# Nanobody mutations against a Paenibacillus DUF1048 protein

The target is a DUF1048 domain-containing protein from Paenibacillus.

Target sequence: MSINDIIVGKKKWRAHVSRVKALPQDYQIVYKEIQKYLFKVGTVELTDWTGLLSGIIDLFEEGAVLGKGVFEVTGSDVAAFCDDLIKDSNT

Starting nanobody, numbered sequentially along the chain: QVQLVESGGGLVQPGGSLRLSCAASGIILSNSYPGWYRQAPGKQRELVARSRSRGITLYADSVKGRFTISRDNDKSTVYLQMNSLKPEDTAVYYCNIRVYFEGSLDYEESWGQGTQVTVSS

In silico complex, binder last:
């Protein structure tokens, strides 16, 4: 049973992946790096990251609609962006 | 259950300022992602500002440097400070709040009824 099957269900995960694939390519690249980073630093249950991922895709979609480059949304230090989101989520 | 009530709109001269407020009930604001949209007559509703967390905000280019989104979690209130207002800022402004749930890729989204901002000479 995959992590995706446990956390979010197959249908919801496929819909999430489709939203990512619809983003401009610079956003897709950074999103994949964010996903890898969150899995690396996740010492808590993986379900703690699904809300972060949903919020990140929403923010990226809003940034793309506004014509912003991905680093205008995250800043140049993407790991710091993720760390701030993790800190706010835990507190 | 979530209710959003905007206030602070009105008529103002070009170059003036307004502060919009959005009183939120039925929600813990610190776990939410407030935003402001606007809709001018004959136009599509557009995102003006989105707050994700401290230090992460997104502004439309047309308002960047003039508008500031903020929040007071203790008062469950979201603000939009609008400075250097222009006739092009005339619109109905809507508060929007998104709440994301642990263990889910879904969210809840709530909208206010809107507050009119009119900028005219």

All structures and binding outcomes here are computed, not measured.

## 1. Gly55 to Asn, Leu105 to Phe

Placed in the starting design, these mutations favorably shift predicted binding, giving a new running best. In CDR2, Asn55 hydrogen-bonds to target Asp84, where glycine had no steady contact. In CDR3, Phe105 keeps leucine's contacts with target Trp13, His16 and Thr50, trading Ser54 for Lys12 and Leu53. An aromatic ring plausibly suits this patch, though either mutation could be responsible.

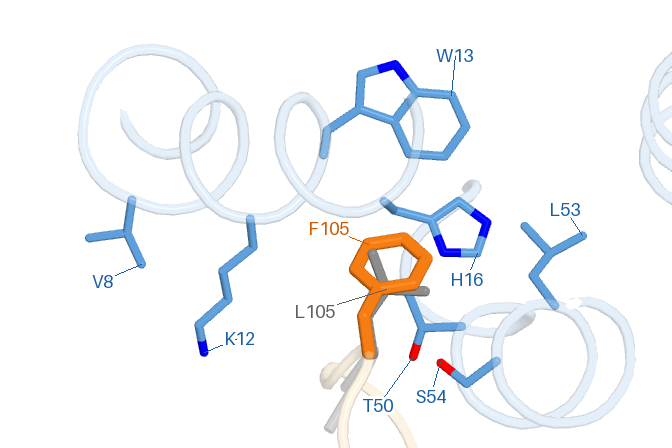
Leu105 to Phe near target Lys12, Trp13 and His16, with the old side chain gray, the new one orange and target residues blue. Throughout, dashed lines are the polar contacts of just the one model drawn; the description keeps to bonds found in a majority of the models.

## 2. Ile56 to Tyr, Ser104 to Leu

For this variant, predicted affinity relative to the running best falls. Tyr56 still meets target Phe81 and reaches Thr74 and Asp84, but gives up isoleucine's hydrophobic contact with Leu85. Leu104 touches target Lys12 and loses a backbone hydrogen bond to Thr50. Either loss may matter.

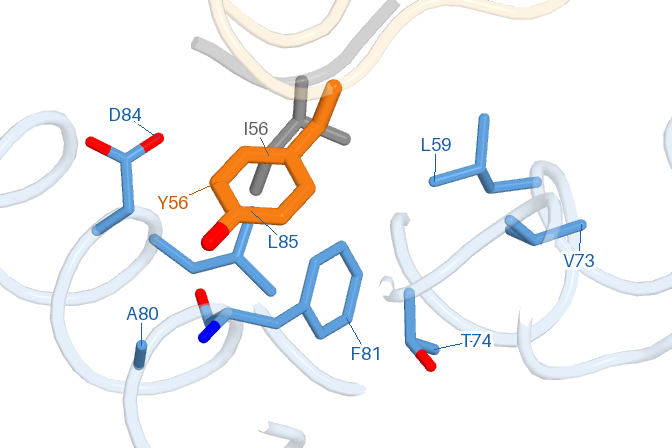
Ile56 to Tyr among target Thr74, Phe81, Asp84 and Leu85.

## 3. Ser53 to Asp, Arg98 to His

The computed outcome for this pair, against the running best, is a loss. Asp53 brings negative charge close to target Asp84 and Asp88. His98 offers a hydrogen bond to target Asp58 in place of arginine's salt bridges with Asp58 and Glu62. Both mutations seem poorly matched to an acidic surface.

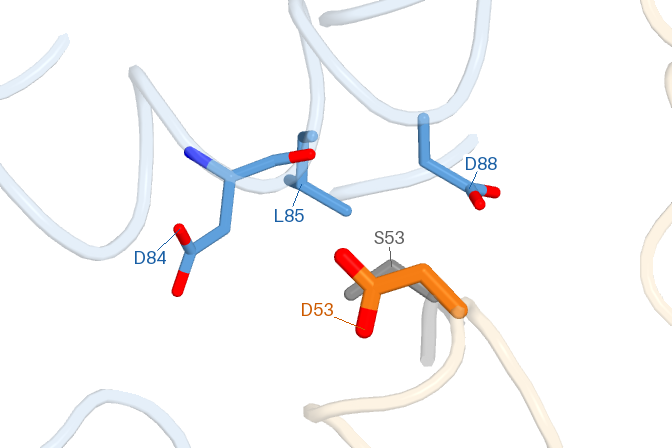
Ser53 to Asp beside target Asp84, Leu85 and Asp88.

## 4. Gly103 to Glu, Ser104 to Gly

For this variant, modelled affinity declines. The backbone of Gly103 hydrogen-bonds to target Thr47 and Thr50, whereas Glu103 only grazes Thr50. Gly104 retains serine's backbone bond to Thr50. The CDR3 loop may need glycine's flexibility at 103 to lie against the target.

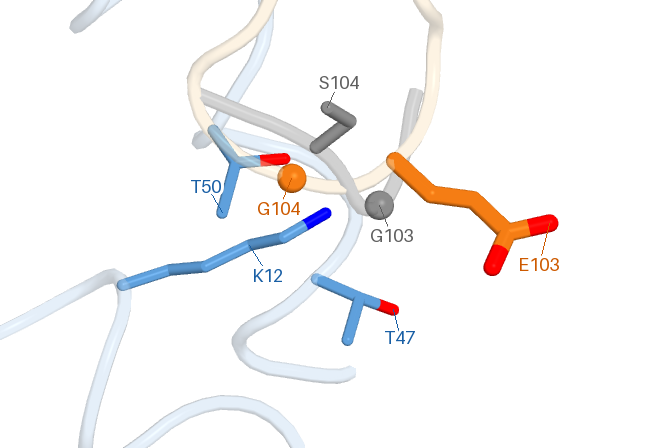
Gly103 to Glu and Ser104 to Gly near target Lys12, Thr47 and Thr50.

## 5. Arg50 to Pro, Asp106 to Phe

This variant is expected to bind less tightly than the running best. Pro50 touches target Glu62 and Leu66 but cannot replace arginine's salt bridge to Glu62. Phe106 rests against target Lys12, where aspartate only brushed Ser54. The nanobody shifts, and its Tyr37 also loses a hydrogen bond to Glu62, suggesting that this glutamate anchors the pose.

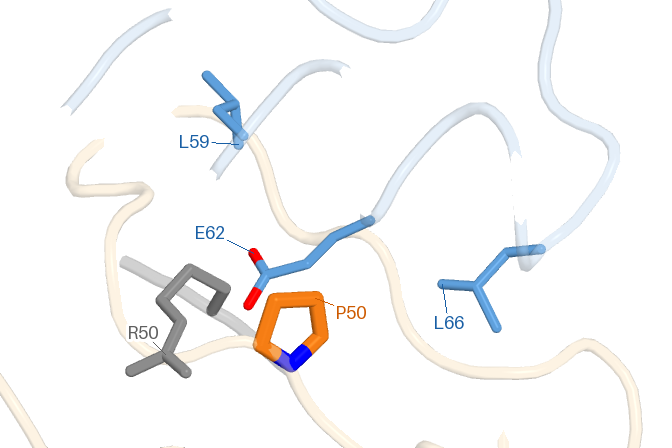
Arg50 to Pro near target Leu59, Glu62 and Leu66.

## 6. Leu58 to Gly, Tyr107 to Leu

Placed in the running best, these mutations shift predicted binding sharply for the worse. Leu58 had nestled among target Leu59, Glu62, Gly63, Leu66 and Lys68, while Tyr107 lay against Asp58. The variant cannot be placed reliably, so its contacts are unknown. Removing leucine's side chain plausibly leaves a gap.

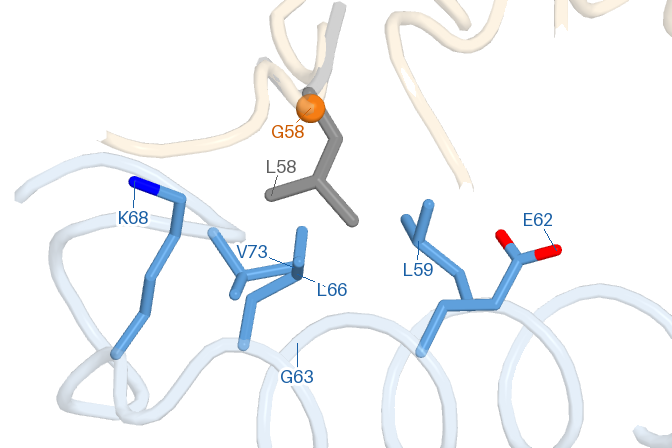
Leu58 to Gly, laid onto the earlier design's pose, near target Leu59, Glu62, Gly63 and Leu66.

## 7. Ser30 to Arg, Tyr107 to Lys

For this variant, predicted affinity rises, and it becomes the running best. Lys107 turns tyrosine's simple contact with target Asp58 into a salt bridge. Arg30, in CDR1, has no steady partner, and serine had only skimmed target Asp88 and Thr91. The salt bridge is the likelier explanation, although added positive charge at either position may help.

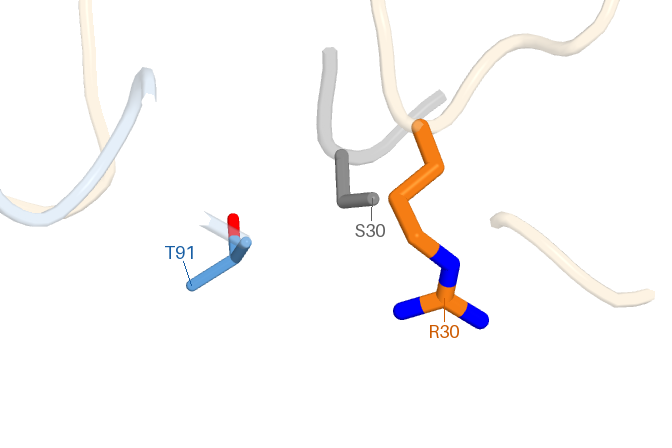
Ser30 to Arg near target Thr91.

## 8. Ile56 to Ala, Tyr100 to Arg

The computed outcome for this pair is a large loss. Ala56 gives up isoleucine's contacts with target Phe81, Asp84 and Leu85. Arg100 gains a salt bridge to target Asp58, already hydrogen-bonded by tyrosine, and a hydrogen bond to Ser54, but leaves Gly55. The new charge apparently cannot make up for lost packing.

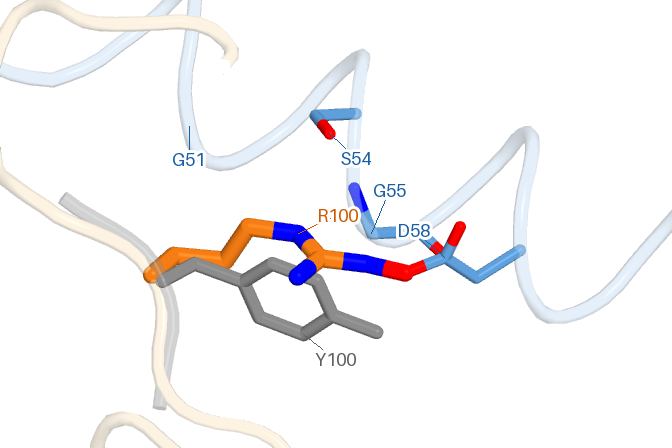
Tyr100 to Arg along target Gly51, Ser54, Gly55 and Asp58.

## 9. Pro34 to Val, Phe101 to Tyr

For this variant, modelled affinity improves, making it the running best. Position 34 has no steady target contact before or after, and either ring at 101 merely grazes target Thr50 and Gly51, so direct contacts do not explain the gain. The loops may settle differently: nanobody Tyr33, Leu47 and Glu102 now reach target Leu59, Leu66 and Trp49, respectively.

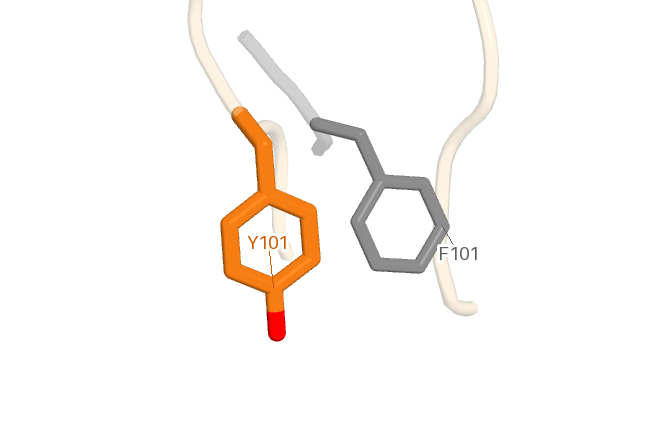
Phe101 to Tyr, with no target residue close enough to draw.

## 10. Arg50 to His, Ile56 to His

This variant is expected to bind much less tightly than the running best. His50 replaces the salt bridge to target Glu62 with a hydrogen bond. His56 stays against target Phe81 and bonds to Asp84, but loses Leu85. Histidine, usually neutral and fairly polar, probably substitutes poorly for both arginine's charge and isoleucine's hydrophobic bulk.

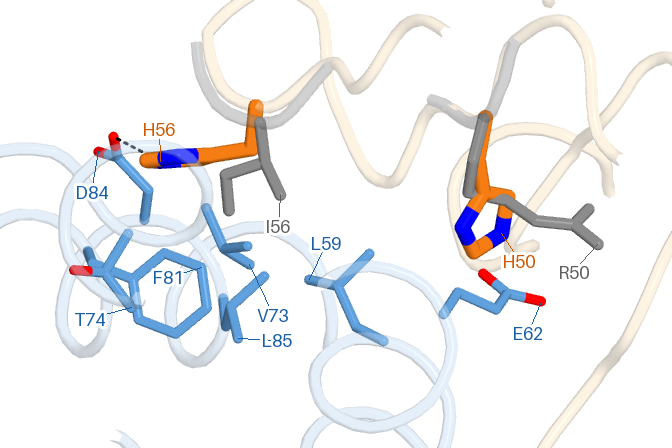
Arg50 to His and Ile56 to His near target Leu59, Glu62, Phe81, Asp84 and Leu85.

## 11. Arg30 to Lys, Asn31 to Asp

These mutations leave predicted binding about where it was, and the running best stands. Lys30 hydrogen-bonds to target Thr91, which arginine hardly reached. Asp31 loses asparagine's hydrogen bonds to the backbone of target Asp88 and Ser89, and puts like charge near Asp88. The effects may cancel, or both may be small.

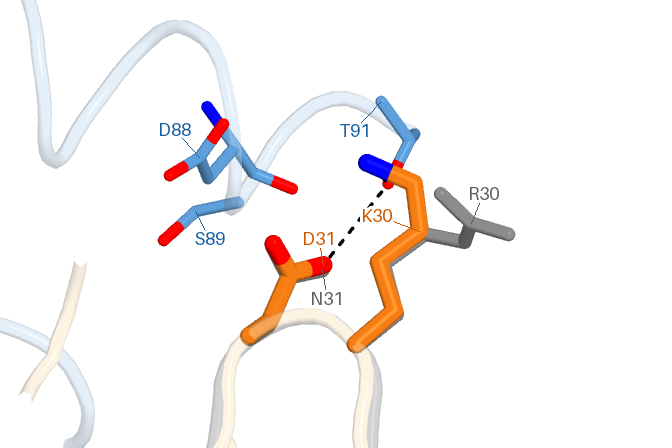
Arg30 to Lys and Asn31 to Asp near target Asp88, Ser89 and Thr91.

## 12. Glu102 to Thr, Ser104 to Gln

For this variant, predicted affinity stays roughly level, so neither mutation is kept. Thr102 touches target Asp48, giving up glutamate's contact with Trp49 and hydrogen bonds to the backbone of Thr50, Gly51 and Leu52. Gln104 keeps the backbone bond to target Thr50 and adds another to Gly51, perhaps compensating.

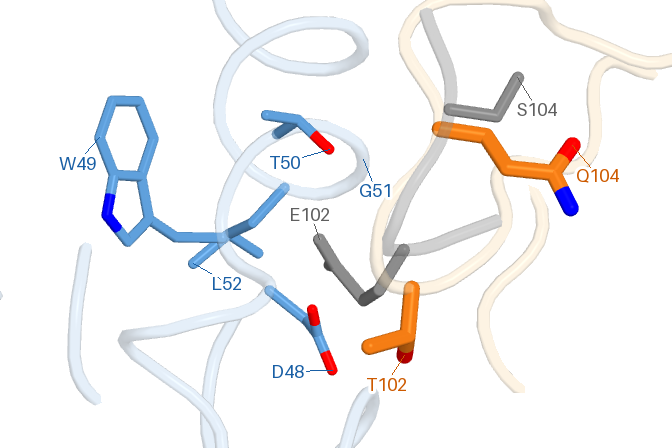
Glu102 to Thr and Ser104 to Gln beside target Asp48 through Leu52.

## 13. Glu102 to Gln, Ser104 to Arg

The computed outcome for this pair is a wash, and the running best stays. Gln102 loses the same glutamate contacts and scarcely reaches target Asp48. Arg104 preserves the backbone bond to target Thr50. With little visible compensation, glutamate's hydrogen bonds appear dispensable.

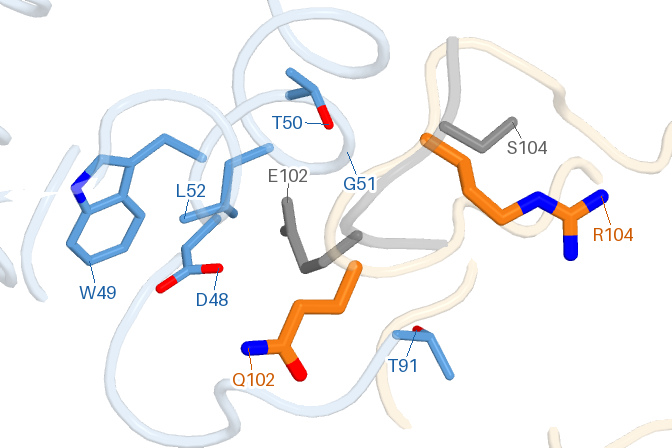
Glu102 to Gln and Ser104 to Arg near target Asp48, Trp49, Thr50 and Gly51.

## 14. Ile56 to Pro, Arg98 to Leu

For this variant, modelled affinity declines. Pro56 leaves target Phe81 and Leu85 for Val73 and Thr74. Leu98 has no steady contact, forfeiting the salt bridges to target Asp58 and Glu62. A new bridge from nanobody Arg54 to target Asp84 apparently cannot repay these losses.

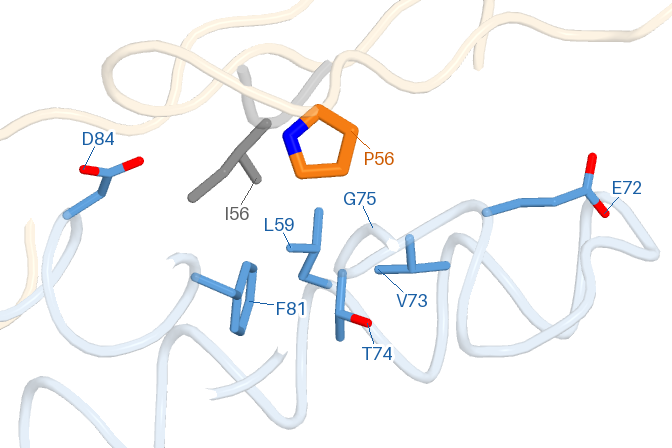
Ile56 to Pro near target Val73, Thr74 and Phe81.

## 15. Asn31 to Asp, Arg98 to Lys

This variant is expected to bind about as tightly as the running best and is not carried forward. Asp31 again loses asparagine's hydrogen bonds, now just touching target Ser89. Lys98 keeps the salt bridge to target Glu62 but not Asp58. Compared with histidine and leucine, this suggests that positive charge is what matters at 98.

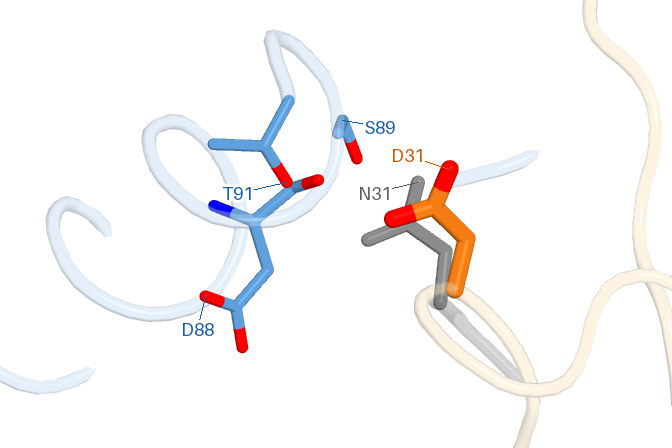
Asn31 to Asp near target Asp88, Ser89 and Thr91.

## 16. Leu58 to Arg, Asp106 to Asn

Placed in the running best, this pair shifts predicted binding strongly for the worse, with no dependable pose emerging. Leu58 had touched target Leu59 and Val73, while Asp106 formed a salt bridge with Lys12. Arginine probably suits that hydrophobic spot poorly, and asparagine lacks the charge for the bridge.

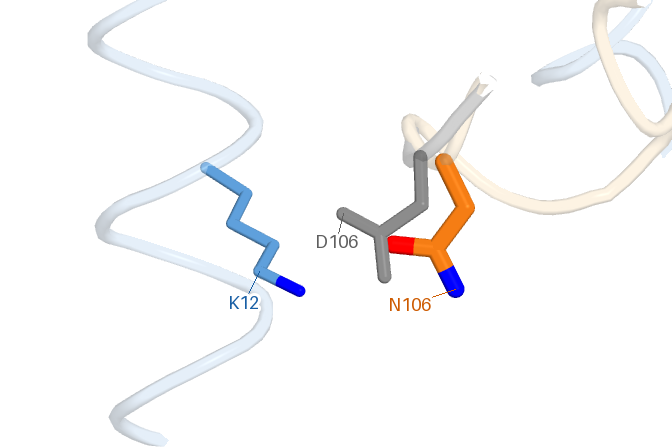
Asp106 to Asn, laid onto the earlier design's pose, near target Lys12.

## 17. Arg50 to Tyr, Arg52 to Tyr

For this variant, predicted affinity falls steeply. Tyr50 touches target Leu59 and abandons the salt bridge to Glu62. Tyr52 lies against target Gly55, Ile56, Leu59 and Leu85 and makes new hydrogen bonds to the target backbone, but loses the bridge to Asp88. The extra packing seems a poor exchange for charge pairing.

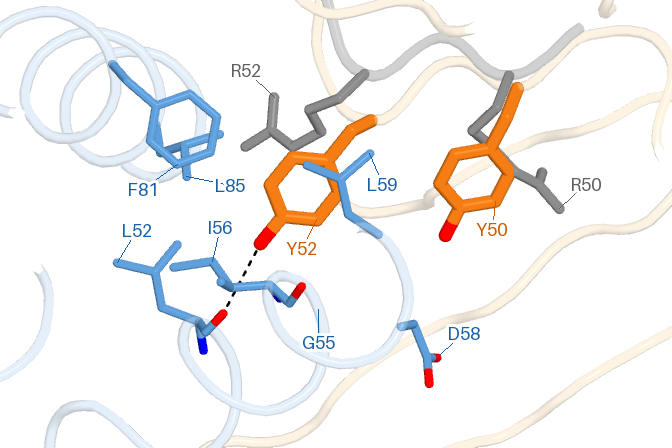
Arg50 to Tyr and Arg52 to Tyr near target Gly55, Ile56, Leu59 and Leu85.

## What the target wants

The overall best is variant 9, which carries Arg30, Val34, Asn55, Tyr101, Phe105 and Lys107. It is predicted to bind far better than the start, with a confidently modelled interface.

Final sequence: QVQLVESGGGLVQPGGSLRLSCAASGIILRNSYVGWYRQAPGKQRELVARSRSRNITLYADSVKGRFTISRDNDKSTVYLQMNSLKPEDTAVYYCNIRVYYEGSFDKEESWGQGTQVTVSS

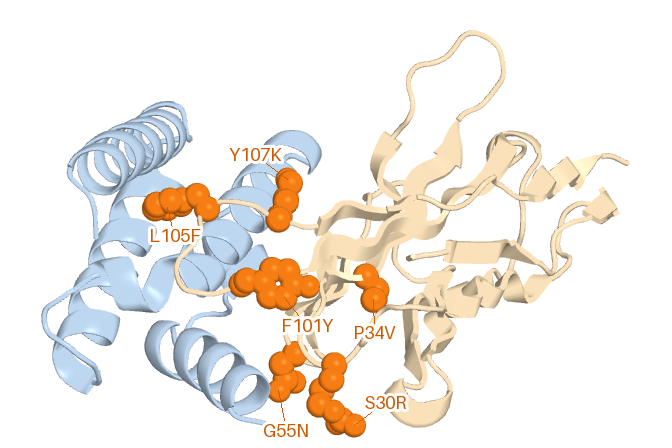
The final complex, target pale blue and nanobody pale orange, with side chains that differ from the start as orange spheres.

Because mutations came in pairs, each position's role is an inference. The predictions favor positive charge facing the target's acidic residues: nanobody Arg50 at Glu62, Arg52 at Asp88, Lys107 at Asp58, and arginine or lysine at 98 reaching Glu62.

They also favor fitted hydrophobic side chains: nanobody Ile56 against target Phe81 and Leu85, Leu58 against Leu59 and Val73, and Phe105 against Trp13 and His16. In CDR3, they support keeping Tyr100 along the target helix, glycine at 103, and Asp106 opposite target Lys12. Nanobody positions 30, 31 and 102 look tolerant, as does 104 for the polar residues tried.

The predictions argue against removing the charge at nanobody positions 50, 52 or 98, replacing the aliphatic side chains at 56 and 58, or placing an acid at 53 beside target Asp84 and Asp88.